The binder covered a largely helical surface of ATP synthase subunit alpha from Gammaproteobacteria, where aliphatic and aromatic side chains lie among glycines and polar residues. It was a 91-residue minibinder that met this surface with its first and fourth helices. All structures and binding effects described here were computed and would need confirming by experiment.

Target sequence: MNWLAFSQFASDLDEATRKQLSHGQKVTELLKQKQYAPMSVAQQGLVLFAAERGYLEDVELAKIGSFEAALLAYVDRDHAPLMQEINQTGGYNDEIEGKLKGILDSFKATQSW

Starting binder sequence: MKKRSFVEEALLKLINRMLSDVSEDNDDDDDVVEEIKELVDYIERKLEDNEDYEEVLEKLIEELERKMKRGNPKVRMFLRLVLKIIKALIN

Computed backbone of the complex, before any changes:
Amino acid sequence: MNWLAFSQFASDLDEATRKQLSHGQKVTELLKQKQYAPMSVAQQGLVLFAAERGYLEDVELAKIGSFEAALLAYVDRDHAPLMQEINQTGGYNDEIEGKLKGILDSFKATQSW
Amino acid sequence: MKKRSFVEEALLKLINRMLSDVSEDNDDDDDVVEEIKELVDYIERKLEDNEDYEEVLEKLIEELERKMKRGNPKVRMFLRLVLKIIKALIN
């Protein structure tokens, strides 16, 4: 479905369905950046976690790319040990999720995109 | 042997959230919506078991390809987006 047809289709839907389709579109946009710069395991997991936990809801579609770039720069600058740990172990558990949540909350509180 | 389970688990959690949301917001008398609920249950069980997620993702691709040809237009469009997300990450 092209963009025009999608926009016309979405205008006929209720708000909840429109939000779900918009969310999926933002996730698709988020993943386009992988094409131009390969992402590490930790980076991919972080952006997927952000999408899953609703951190993209208040990010406009046009800003998803800059949001992602700013987030990845932030974590590589300020949370390198955690990113390295995830890249080395590949583990996913409640402790790691708690740390990712803290990172995303701090990013949104302190950074621009 | 486990391979890249971090990304695959994160992806499965995202997909499961998206599928769960659409199944809860749609009418239960759509056959495709009921099948989506069954997929959500399947994913949840596999996540609890901490099994090799590559097989789960392959099954999801097959099931979503079948289901996106059926159901109402909004459900079909949504399933197409989910499938696109999965394919973007596995290749």

## Variant 1: positions 84 and 85

Lys84 to Glu and Ile85 to Lys, in the binder's fourth helix, were predicted to disfavor binding strongly. Originally, Lys84 lay against target Thr28, and Ile85 against target Val27 and Leu31. The variant could not be placed reliably, perhaps because a charge now faced nonpolar side chains, although the two substitutions were not separated. The starting design remained the running best.

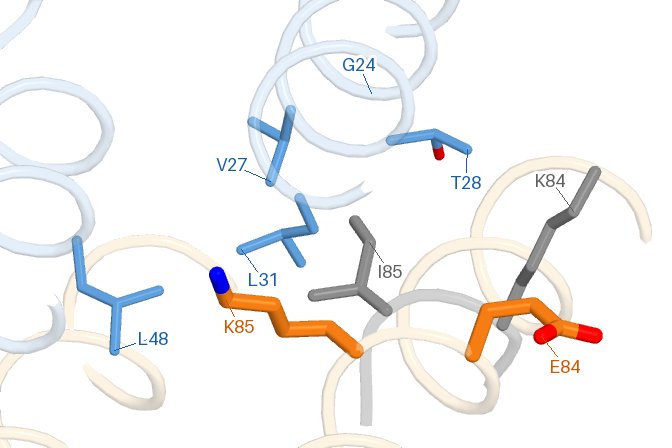
Lys84 to Glu and Ile85 to Lys, overlaid on the earlier pose near target Val27, Thr28 and Leu31, with old side chains gray, new ones orange and target residues blue. Here and below, any dashes link polar atoms that lie close in one sampled model; a bond that most other predictions lack is treated as absent in the text.

## Variant 2: positions 10 and 26

When Ala10 to Ile and Asn26 to Ser were modeled, the complex was stabilized. In the first helix, Ala10 had touched target Leu48 and Tyr92; isoleucine also reached Gly45 and Phe49. Binder loop position 26 made no lasting contact either way, so fuller nonpolar packing seemed the likelier explanation, though unproven. Both substitutions were carried forward.

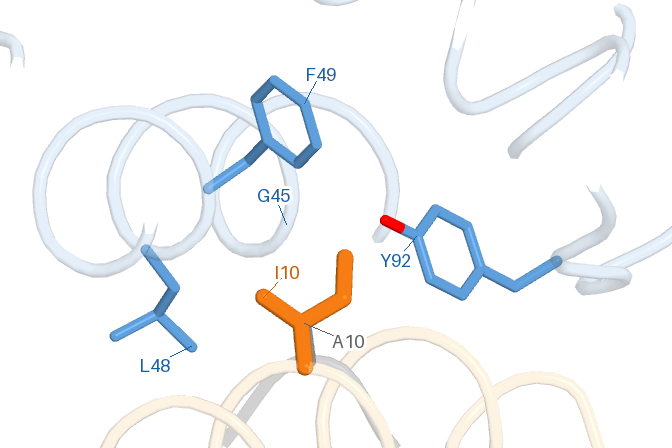
Ala10 to Ile beside target Gly45, Leu48, Phe49 and Tyr92.

## Variant 3: position 85

According to the prediction, Ile85 to Gln made the binder much worse at holding the target. No dependable binding arrangement emerged, and isoleucine was retained. Even an uncharged polar side chain apparently suited target Val27 and Leu31 poorly.

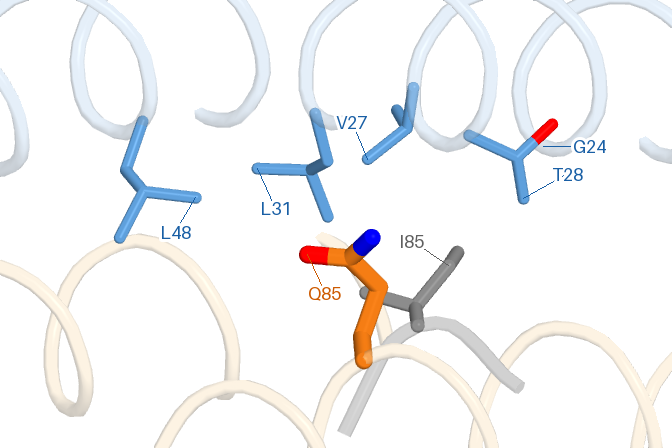
Ile85 to Gln, overlaid on the earlier pose near target Val27 and Leu31.

## Variant 4: positions 14 and 77

Assessed with Leu14 to Ile and Met77 to Ala, the binder underperformed the running best in prediction. First-helix position 14 exchanged target Val27 and Ala51 for Leu48 while keeping Glu52. In the fourth helix, Met77 had rested on target Met1, Phe6 and Phe9, whereas alanine only grazed Phe9. Either change could have been responsible, and the pair was discarded.

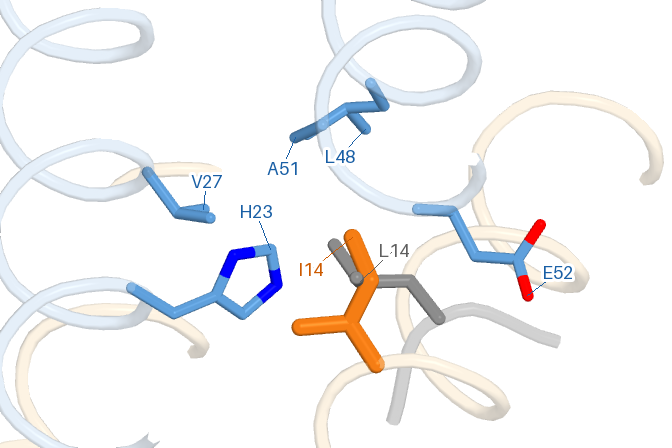
Leu14 to Ile among target Val27, Leu48, Ala51 and Glu52.

## Variant 5: positions 6 and 89

The variant carrying Phe6 to Trp and Leu89 to Tyr behaved as an improved binder in the model. In the first helix, tryptophan kept target Gly45, Ile86, Tyr92 and Leu100, trading Val41 and Gly90 for Gly91. Fourth-helix position 89 lost its packing against target Leu31 and Leu48 but retained a backbone hydrogen bond to Lys34. The larger indole may have filled its site better, though neither substitution was tested alone. Both entered the running best.

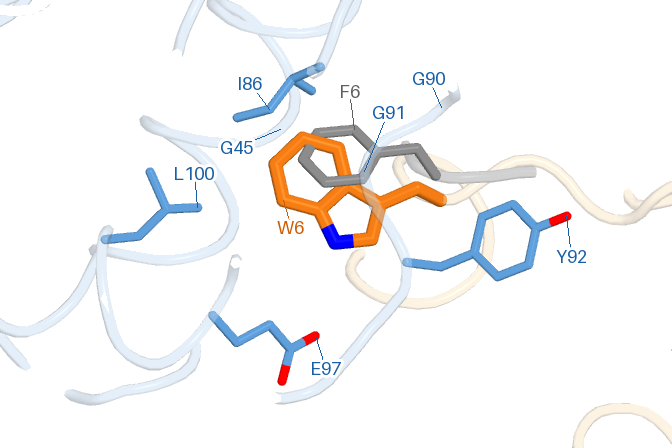
Phe6 to Trp among target Gly45, Ile86, Gly91, Tyr92 and Leu100.

## Variant 6: positions 13 and 77

Within the binding region, Lys13 to Asp and Met77 to Ile strongly disfavored predicted binding. Lys13, in the first helix, had lain against target Glu52, which aspartate scarcely reached. Ile77 preserved contact with target Met1, Phe6 and Phe9. Placing a short acid near a glutamate was a plausible cost, but isoleucine's branched shape could also have mattered. Neither was kept.

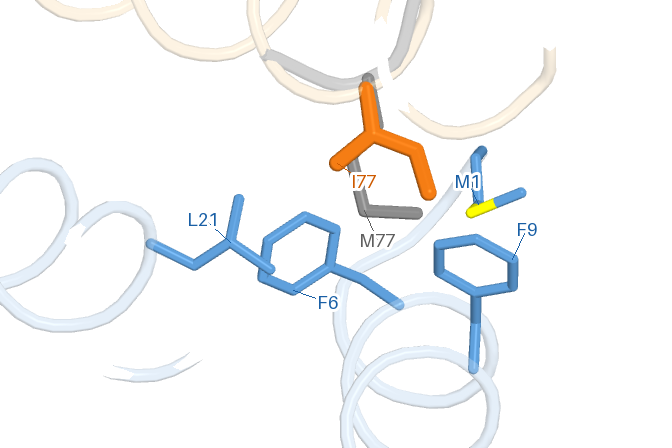
Met77 to Ile beside target Met1, Phe6 and Phe9.

## Variant 7: positions 9 and 10

When Glu9 to Phe and Ile10 to Trp were modeled in the first helix, the complex was destabilized. Binder position 9, previously without a steady partner, now touched target Tyr92. Trp10 gained target Tyr92 and Glu97 but lost Gly45. These added contacts did not explain the decline, although tryptophan may have been too bulky for the site. The running best was unchanged.

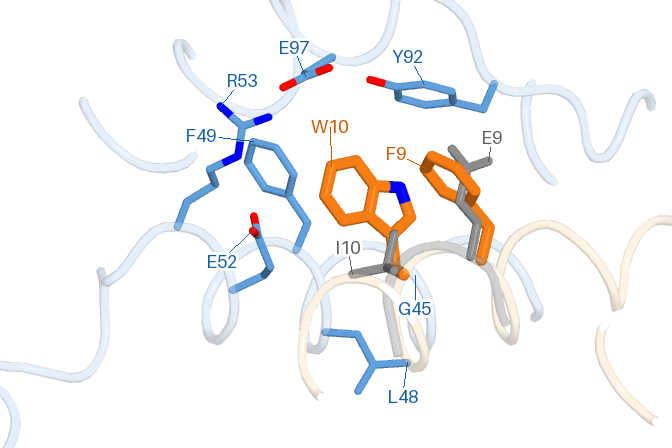
Glu9 to Phe and Ile10 to Trp near target Gly45, Phe49, Tyr92 and Glu97.

## Variant 8: positions 81 and 90

According to the prediction, Leu81 to Arg and Ile90 to Val, both in the fourth helix, left the binder far worse at holding the target. Leu81 had covered target Leu21 and Gly24; arginine kept Leu21 but shifted to Gln25. Binder position 90 had no persistent target contact in either form. The long, positive side chain may have fitted poorly, or valine may have disturbed the binder's own fold. Both were dropped.

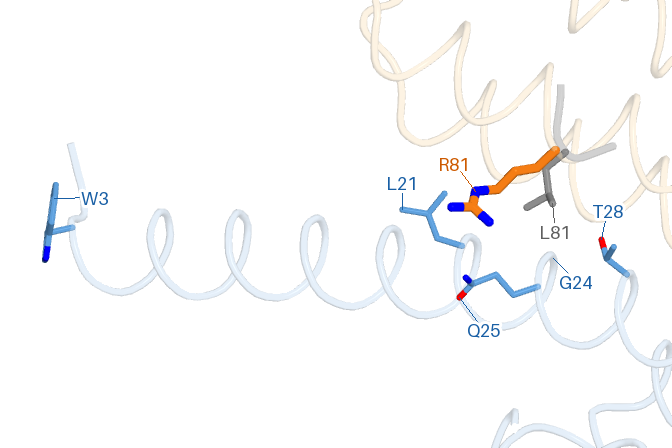
Leu81 to Arg near target Leu21, Gly24 and Gln25.

## Variant 9: position 14

Assessed with Leu14 to Ile alone, the binder was predicted to outperform the running best. Isoleucine left target His23, Val27 and Ala51 for Leu48, while keeping Glu52. Elsewhere, binder Met18, Phe78 and Tyr89 gained target Gly24, Thr17 and Leu31, respectively, suggesting that both helices had settled more snugly. The substitution was carried forward. The loss in variant 4 therefore probably reflected the accompanying alanine or the earlier sequence background.

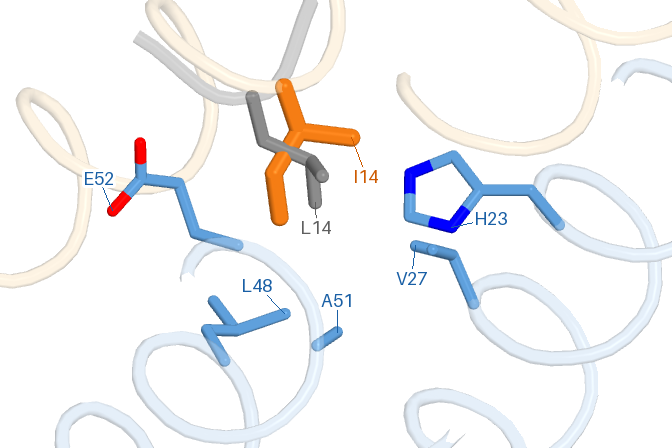
Leu14 to Ile with target His23, Val27, Leu48, Ala51 and Glu52.

## Variant 10: position 74

The Lys74 to Ala variant behaved as a severely compromised binder in the model. This fourth-helix lysine had leaned on target Thr17, whereas alanine merely brushed target Leu13. Binder Met77 and Phe78 also lost target Leu21 and Thr17, respectively. The long side chain seemed to help seat this end of the helix, and it was retained.

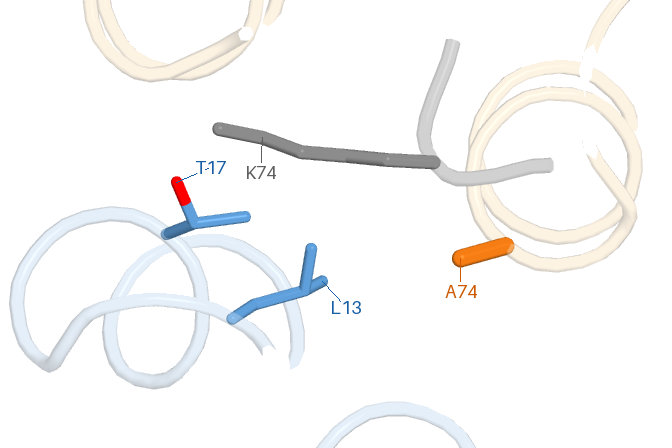
Lys74 to Ala near target Leu13 and Thr17.

## Variant 11: position 14

Ile14 to Ala within the binding region was computed to disfavor binding heavily. Packing against target Leu48 and Glu52 gave way to a backbone hydrogen bond with Glu52, and binder Trp6 lost its hydrogen bonds to target Gly91 and Tyr92. A salt bridge gained between binder Arg17 and target Glu52 apparently could not replace the missing bulk. Ile14 stayed.

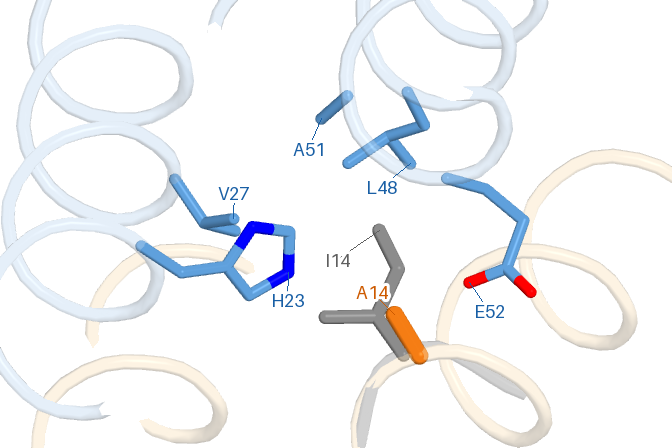
Ile14 to Ala beside target Leu48 and Glu52.

## Variant 12: positions 14 and 77

When Ile14 to Leu and Met77 to Tyr were modeled, the complex was greatly destabilized. Leucine resumed its former contacts, tyrosine matched methionine's with target Phe6, Phe9 and Leu21, and binder Trp6 again lost its hydrogen bonds. Reversing variant 9 probably explained part of the decline, and the rigid aromatic ring may have added to it. Neither substitution was adopted.

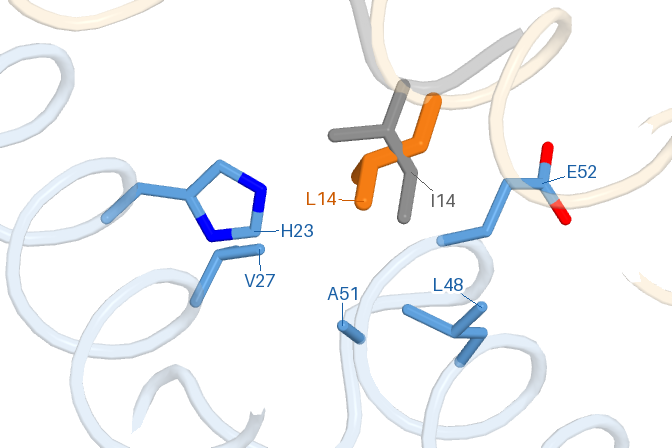
Ile14 to Leu among target His23, Val27, Leu48 and Ala51.

## Variant 13: positions 77 and 91

According to the prediction, Met77 to Ala and Asn91 to Ser made the binder neither appreciably better nor worse at holding the target. Ala77 kept target Phe9 but lost Phe6 and Leu21. At the binder's terminus, a glancing contact with target Lys34 became a backbone hydrogen bond. Methionine thus appeared dispensable in this background, unless serine compensated for it. The running best stood.

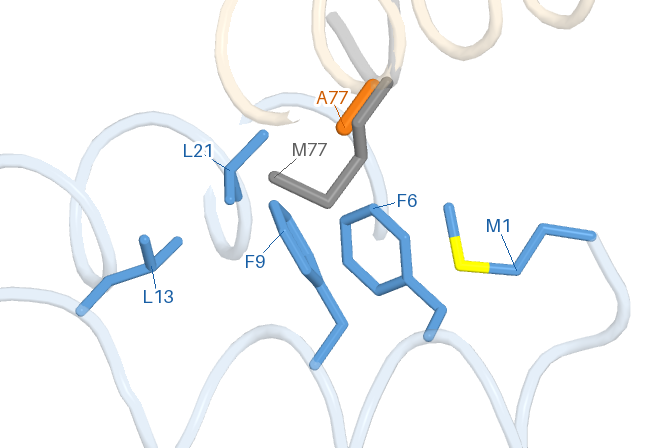
Met77 to Ala near target Phe6, Phe9 and Leu21.

## Variant 14: positions 13 and 81

Assessed with Lys13 to Arg and Leu81 to Glu, the modeled binder performed much like the running best. Arginine preserved the positive charge against target Glu52, while glutamate only skimmed target Leu21, Gly24, Gln25 and Thr28. Leucine's close packing therefore seemed inessential, and the result of variant 8 could not simply be blamed on polarity. The pair was not carried forward.

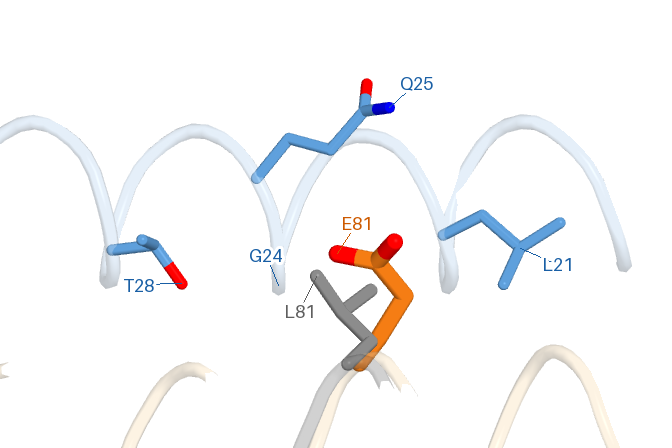
Leu81 to Glu near target Leu21, Gly24, Gln25 and Thr28.

## Variant 15: position 91

The variant with Asn91 to Ser alone behaved, in prediction, as a binder equivalent to the running best. Both residues made only marginal contact with target Lys34, and the hydrogen bond of variant 13 did not recur. This made compensation by serine less likely in that variant. Asparagine was kept.

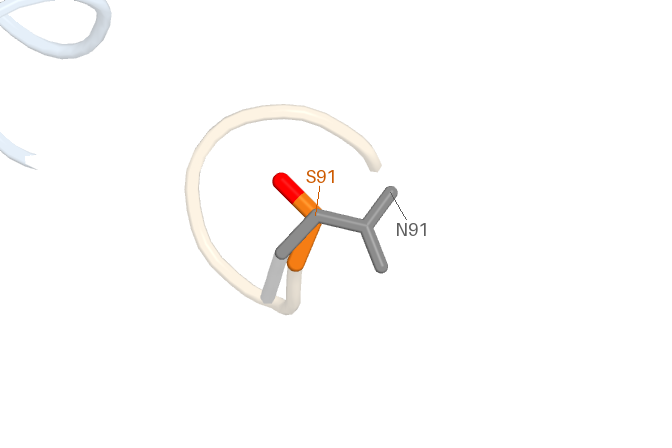
Asn91 to Ser, with no target residue near enough to be drawn.

## Variant 16: positions 78 and 88

Phe78 to Leu and Ala88 to Pro, on the binding face of the fourth helix, were predicted to disfavor binding strongly. Phe78 had spanned target Thr17, Gln20 and Leu21, and Ala88 had met target Leu31, but the variant found no reliable placement. Proline, which lacks a backbone amide hydrogen, may have distorted the helix, and losing the aromatic ring may also have contributed. Both were discarded.

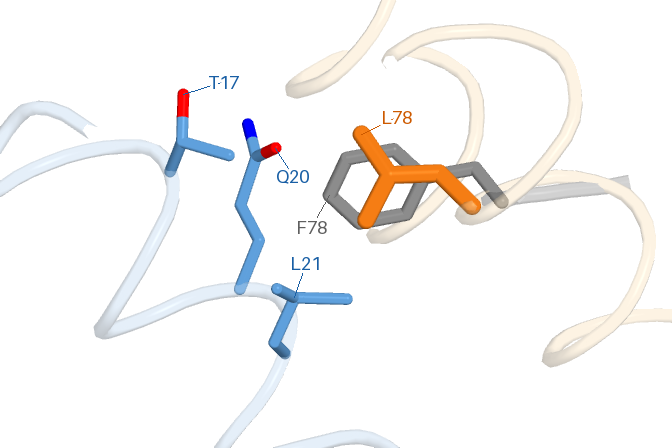
Phe78 to Leu near target Thr17, Gln20 and Leu21.

## The resulting interface

Variant 9 was the best design overall, with far better predicted binding than the start. It combined Phe6 to Trp, Ala10 to Ile, Leu14 to Ile, Asn26 to Ser and Leu89 to Tyr.

Final binder sequence: MKKRSWVEEILLKIINRMLSDVSEDSDDDDDVVEEIKELVDYIERKLEDNEDYEEVLEKLIEELERKMKRGNPKVRMFLRLVLKIIKAYIN

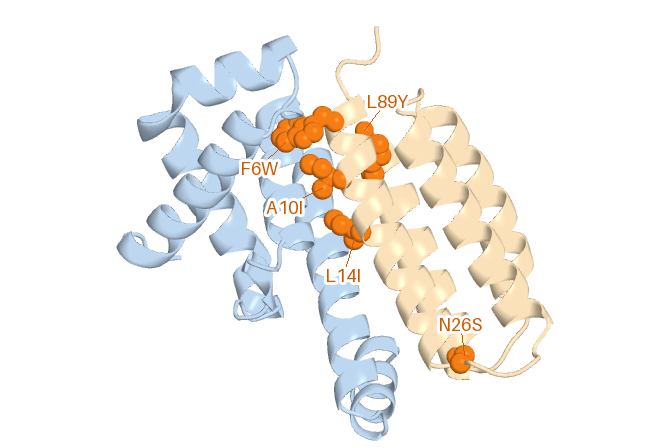
The final complex, with the target pale blue, the binder pale orange and side chains that differ from the start as orange spheres.

On the binder's first helix, the predictions favored a nonpolar ridge: tryptophan at position 6 against target Ile86, Tyr92 and Leu100, isoleucine at 10 over target Gly45, Leu48 and Phe49, and isoleucine at 14 against target Leu48 and Glu52. Only the last preference was isolated by single substitutions. Lysine or arginine at binder position 13 appeared to suit target Glu52.

On the fourth helix, they favored keeping the long Lys74 against target Thr17 and the hydrophobic Ile85 against target Gly24 and Val27, with Phe78 and Ala88 supported only as a pair. Binder position 91 seemed permissive, and positions 77 and 81 tolerated alanine and glutamate, respectively, in the final background. The predictions argued against polar residues at 85 and alanine at 14 or 74. Less certainly, because each came with another substitution, they also disfavored tryptophan at 10, aspartate at 13, isoleucine or tyrosine at 77, arginine at 81 and proline at 88.